Single-residue swaps in an antibody Fv modelled against a non-canonical purine NTP pyrophosphatase

The target was a non-canonical purine NTP pyrophosphatase from Gammaproteobacteria, or possibly one domain of it. The site comprised a helical surface and the loops on either side.

Target sequence: MEHTGLYLDGLNGLPAGLTRIFWNRLDAERFTALVQGLDSQAVTAKTVLGYCDGRKMYQFSGELRGTIAAKPAGTRGFQWDCVFIPEGYEQTFAEMGELKNEISMRRIALDRFATFLKTSRGMA

Starting Fv: VH: QVQLVQSGSELKKPGASVKVSCKASEYTFIFLLTNWVKQAPGQGFEWMGWILEVLGKATYAQGFTGRFVFSLDTSVSTAYLQISSLKAEDTATYYCANPANGALAYWGQGTTVTVSS VL: DVVMTQTPPSLPVNPGEPASISCRSSQSRLHKKGNKNLHWYLQKPGQSPQLLIYKVSNRASGVPDRFSGSGSGTDFTLKISWVEAEDVGVYFCSQVVHSRYTFGGGTKLEIK

Residues were numbered sequentially along each chain rather than by an antibody scheme. All structures were computed, and effects on binding were judged from the modelled interfaces rather than measured.

In the starting model, VH CDR-H1 and CDR-H2 covered helical target residues, including Phe22, Leu26, Ala33 and Leu34. CDR-H3 formed backbone hydrogen bonds with target Gln36 and Gly37, and VL reached the loops at target Gly10 and Asp39. Each mutant was compared with the parent sequence, meaning the best design up to that point.

VH Leu52Val was predicted to weaken binding severely. The CDR-H2 leucine had rested against target Phe22 and Leu34, whereas valine only grazed target Leu11 and Phe22. The shorter side chain probably could not span this hydrophobic patch, and new contacts from VH Trp50 and Leu55 did not compensate.

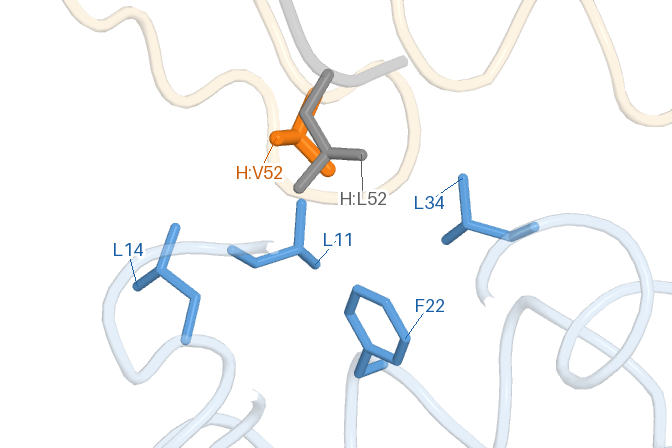
VH Leu52Val near target Leu11, Leu14, Phe22 and Leu34, with the old side chain in gray, the new one in orange and target residues in blue. Only one of the repeated predictions is pictured each time, with dashes for its possible hydrogen bonds; the text goes by what most predictions agree on, which may be fewer bonds.

VH Pro99Asn was predicted to be neutral and was not kept. Asparagine lay against target Gly37 as proline had, suggesting that this CDR-H3 contact did not require the ring. Added contacts from VH Leu32 and Trp50 brought no net advantage.

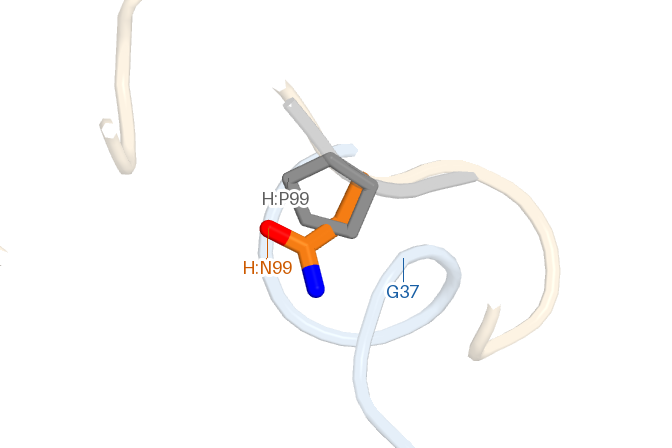
VH Pro99Asn beside target Gly37.

VL His98Arg left predicted binding essentially unchanged. Both side chains only brushed target Asn12 and Asp39, and the arginine formed no salt bridge with the nearby aspartate. Histidine stayed in the parent sequence.

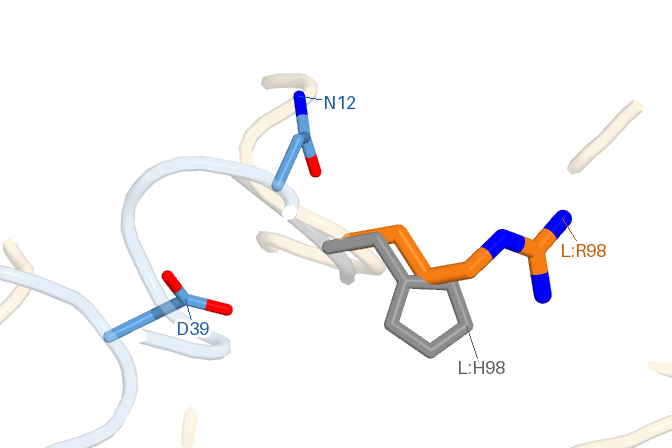
VL His98Arg with target Asn12 and Asp39.

VH Leu52Thr was a far poorer predicted binder. No reliable pose emerged, so its contacts could not be compared with those of leucine at target Phe22 and Leu34. Threonine is short and branched like valine, and its hydroxyl would be expected to suit a nonpolar surface poorly.

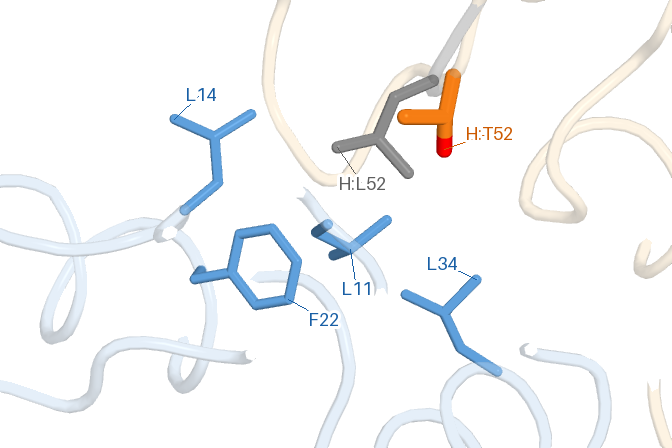
VH Leu52Thr, laid onto the parent pose, with target Leu11, Leu14, Phe22 and Leu34.

VH Val54Ala was predicted to strengthen binding and became the parent sequence. Alanine gave up valine's packing against target Arg25, but kept the backbone hydrogen bond to that residue and the contacts with target Phe22 and Leu26. Elsewhere, VH Leu32 reached target Arg30, VH Trp50 reached target Leu11, and VH Leu55 reached target Pro15. The smaller side chain may have let CDR-H2 settle more comfortably, although these added contacts had also appeared in mutants that did not improve.

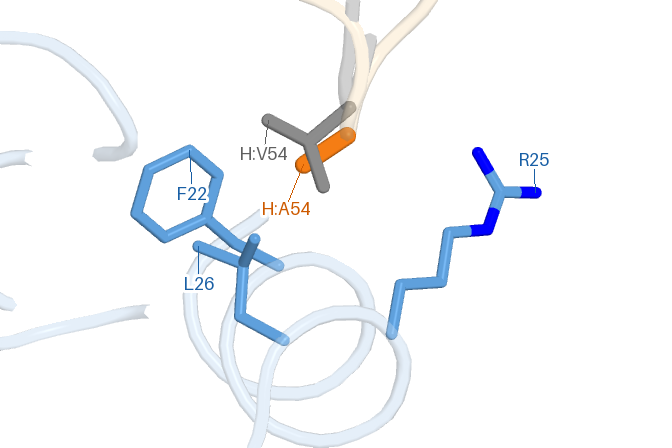
VH Val54Ala with target Phe22, Arg25 and Leu26.

VH Leu52Asn was predicted to be strongly deleterious. The modelling gave no dependable placement to set beside leucine's contacts with target Phe22 and Leu34. Asparagine resembles leucine in shape but is polar, so the three swaps at this position together implied a need for both reach and hydrophobicity.

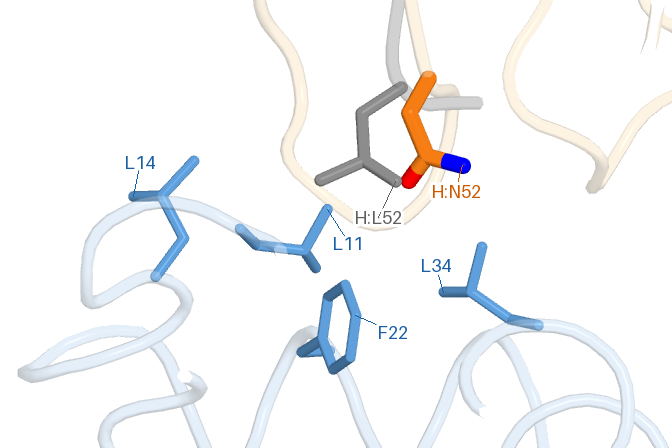
VH Leu52Asn, superposed on the parent pose, with target Leu11, Leu14, Phe22 and Leu34.

VL His98Leu was a better predicted binder and was carried forward alongside VH Ala54. In the parent model, histidine by now lay against target Asp9 and made a backbone hydrogen bond to target Asp39, and leucine preserved both interactions. The new contacts were in VH, where Leu33 met target Leu11 and Trp50 met target Asn12. The local contacts did not explain the gain, which may have reflected a small adjustment across the interface.

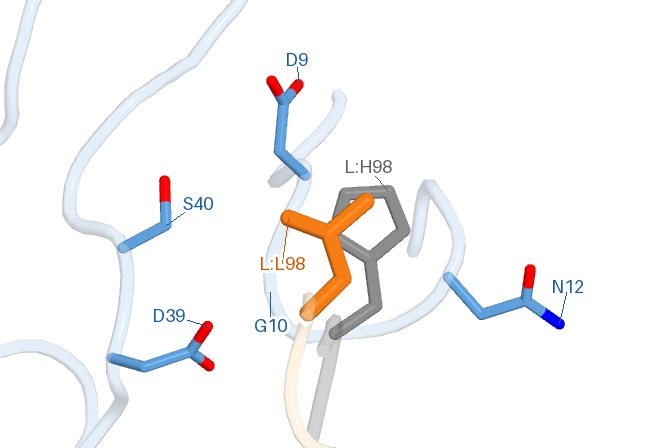
VL His98Leu with target Asp9, Gly10, Asn12, Asp39 and Ser40.

VH Phe29Tyr was predicted to be harmless but offered no benefit, so phenylalanine was retained. The CDR-H1 ring had touched target Arg30 and Ala33, and tyrosine kept only the Ala33 contact. The position apparently tolerated an added hydroxyl.

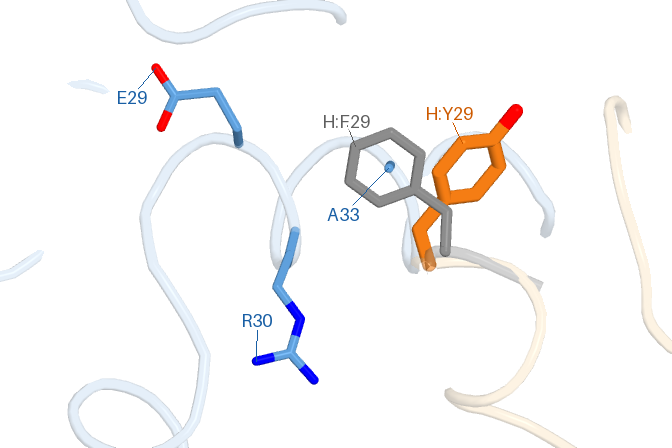
VH Phe29Tyr with target Glu29, Arg30 and Ala33.

VL Lys32Ser had no appreciable effect on predicted binding and was set aside. Neither residue made a consistent contact with the target, which probably explained why removing this CDR-L1 charge mattered so little.

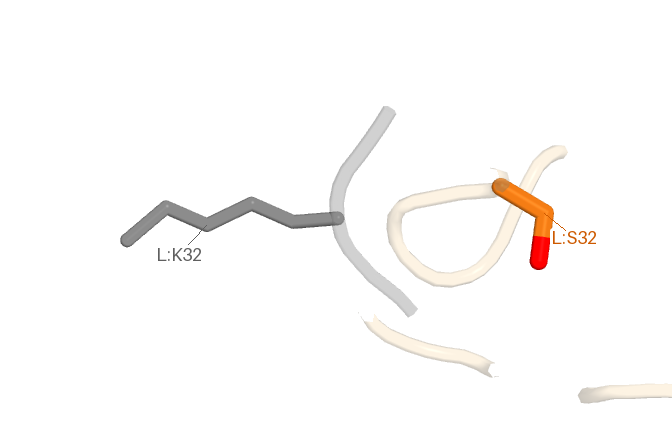
VL Lys32Ser, with the parent binder laid onto the mutant pose and no target residue close enough to draw.

VL Val96Ser was predicted to be neutral, and valine remained. Serine preserved the contact with target Asp39 and added a hydrogen bond to it, while VH Pro99 gained a contact with target Gly37. The new bond may only have repaid the cost of removing water from the polar groups.

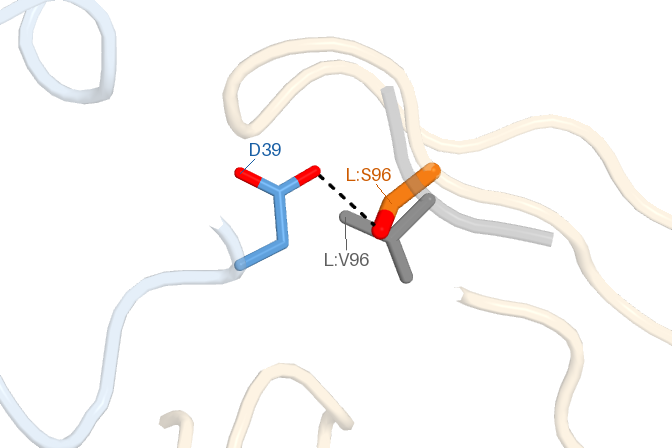
VL Val96Ser beside target Asp39.

VL Val97Leu was neither a better nor a poorer predicted binder, and was not adopted. Like valine, leucine made only glancing contact with target Asp39, so the extra carbon seemed to find nothing to engage.

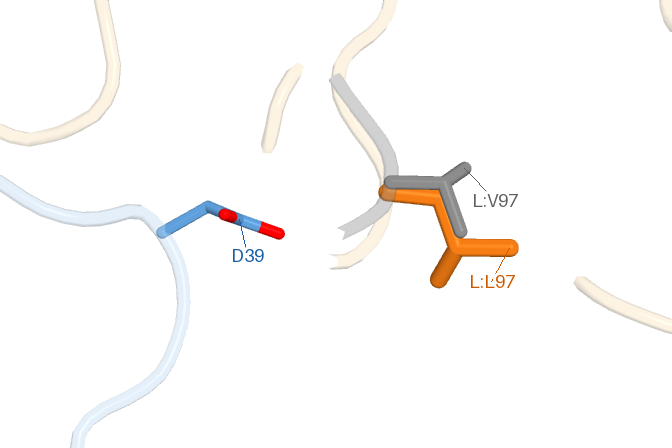
VL Val97Leu near target Asp39.

VH Leu33Trp was predicted to be very harmful. Leucine had sat against target Leu11, whereas tryptophan lay against target Leu34 and Gly37 and hydrogen-bonded to the backbone of target Ala33 and Leu34. The pose shifted, and CDR-H3 gained contacts with target Gln36 and Gly37. However, VH Trp50 lost target Leu11 and Asn12, and VH Leu52 also lost target Leu11. The bulky indole appeared to win its own contacts by displacing the Fv from that target loop.

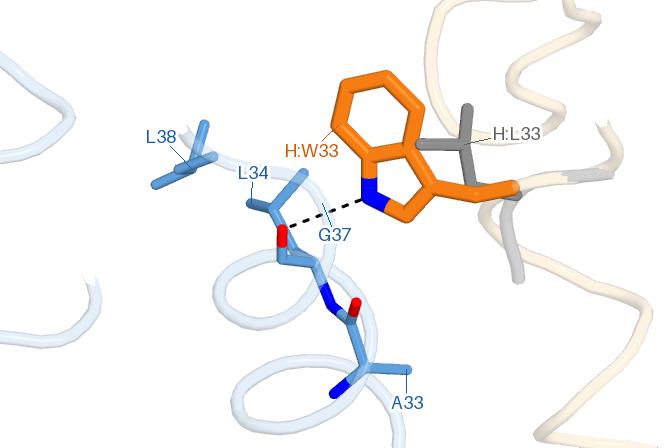
VH Leu33Trp, with the parent binder laid onto the mutant pose, near target Ala33, Leu34, Gly37 and Leu38.

VH Tyr27Arg was predicted to leave binding about the same and was not taken further. Tyrosine had no persistent target contact, and arginine brought a positive charge close to target Arg30. Any repulsion was presumably mild at the edge of the interface.

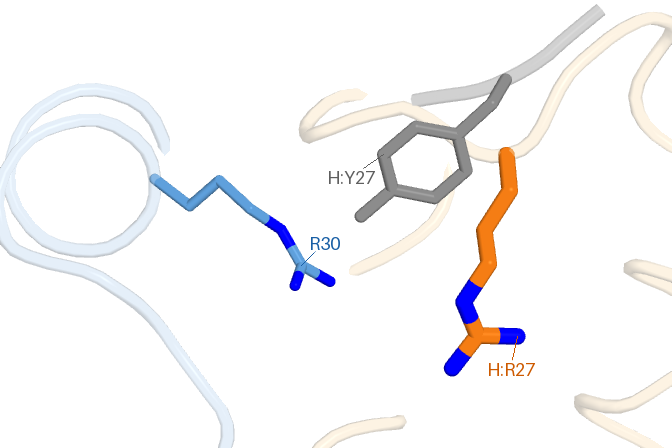
VH Tyr27Arg near target Arg30.

VH Ala100Leu was predicted to weaken binding greatly. Alanine had lightly touched target Gly37, and leucine merely skimmed target Gln36 and Gly37. Neighbouring CDR-H3 residues gained contacts with that pair, while VH Trp50 lost target Asn12. These changes did not clearly account for so large a penalty, though the larger side chain may have crowded the loop.

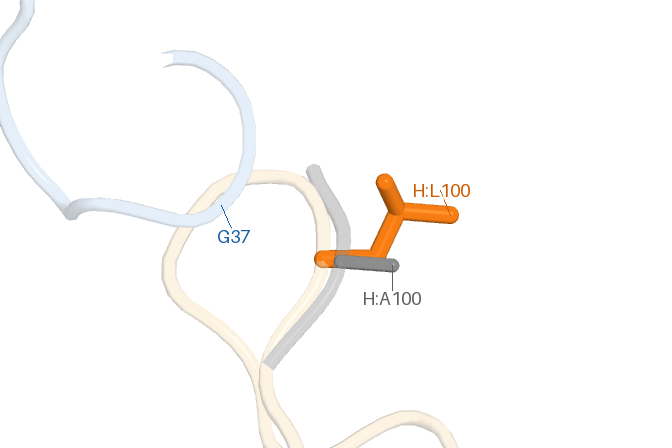
VH Ala100Leu beside target Gly37.

VL Asn37Arg was a poorer predicted binder. Asparagine had lain against target Asp39 and hydrogen-bonded to its backbone. Arginine stayed in contact but traded that bond for a salt bridge with the same residue. A charge pair on a long, flexible side chain was probably worth less here than a short, well-aligned backbone bond.

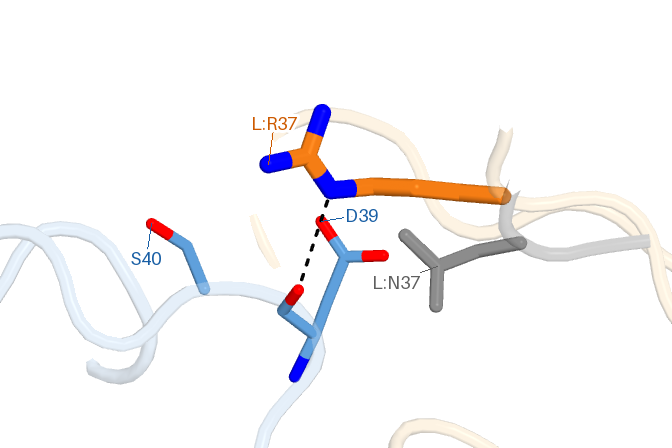
VL Asn37Arg with target Asp39 and Ser40.

VH Thr59Asn was predicted to be neutral, leaving the parent sequence unchanged. Both small polar residues made only marginal contact with target Asn12, and no hydrogen bond was gained.

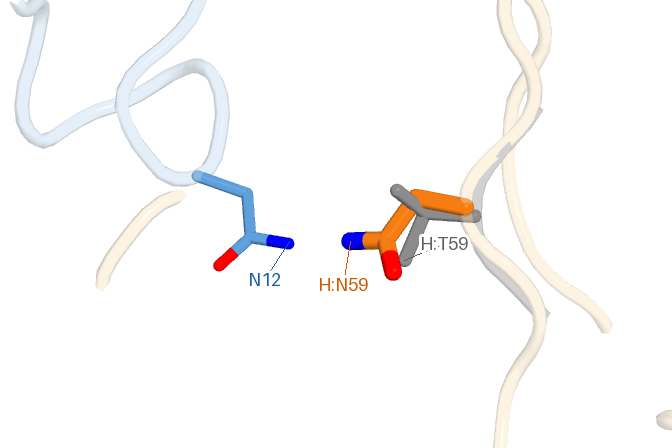
VH Thr59Asn near target Asn12.

VH Leu55Tyr was predicted to be highly deleterious. Leucine had fitted against target Pro15, Leu18 and Phe22, and tyrosine kept the latter two while exchanging Pro15 for target Leu14. VH Leu32 gained target Ala33, but VH Leu33, Trp50 and Lys57 lost target Leu11, Asn12 and Leu14, respectively. The ring was probably too large for this patch and loosened the neighbouring contacts.

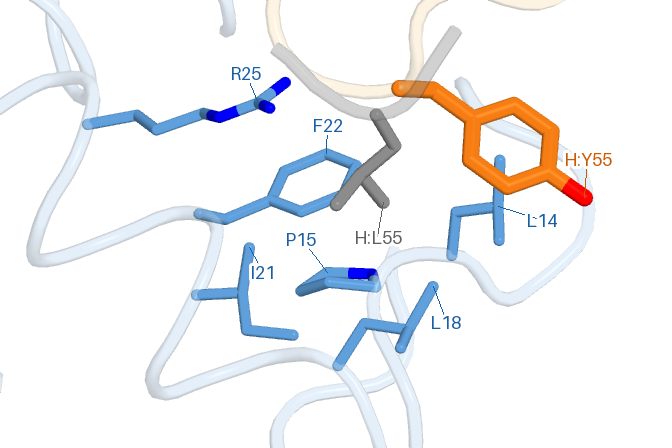
VH Leu55Tyr with target Leu14, Pro15, Leu18, Ile21, Phe22 and Arg25.

The best design overall carried VH Val54Ala and VL His98Leu. It was a better predicted binder than the starting Fv, and its interface was modelled with confidence.

Final Fv: VH: QVQLVQSGSELKKPGASVKVSCKASEYTFIFLLTNWVKQAPGQGFEWMGWILEALGKATYAQGFTGRFVFSLDTSVSTAYLQISSLKAEDTATYYCANPANGALAYWGQGTTVTVSS VL: DVVMTQTPPSLPVNPGEPASISCRSSQSRLHKKGNKNLHWYLQKPGQSPQLLIYKVSNRASGVPDRFSGSGSGTDFTLKISWVEAEDVGVYFCSQVVLSRYTFGGGTKLEIK

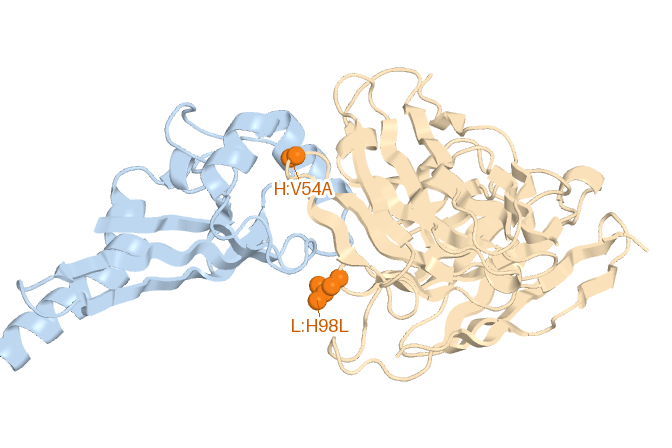
The final complex, with the target in pale blue, the Fv in pale orange and the side chains of VH Ala54 and VL Leu98 as orange spheres.

Overall, the predictions favored medium-sized aliphatic side chains against the hydrophobic surface formed by target Leu11, Pro15, Leu18 and Phe22. Leucine was preferred at VH 33, 52 and 55, with VH Trp50 alongside, and alanine was preferred at VH 54, where the backbone bonded to target Arg25. On the polar side, the models favored asparagine at VL 37 and leucine at VL 98, within a network of hydrogen bonds involving backbone atoms that linked VL to target Gly10 and Asp39 and VH Gly102 to target Gly37.

The changes to avoid, by these predictions, were shorter or polar residues at VH 52, large aromatics at VH 33 and 55, added bulk at VH 100, and arginine at VL 37. VH 27, 29, 59 and 99 and VL 32, 96 and 97 tolerated the swaps tried. A new hydrogen bond or salt bridge did not by itself improve predicted binding, and swaps that disturbed the contacts around target Leu11 and Asn12 fared badly.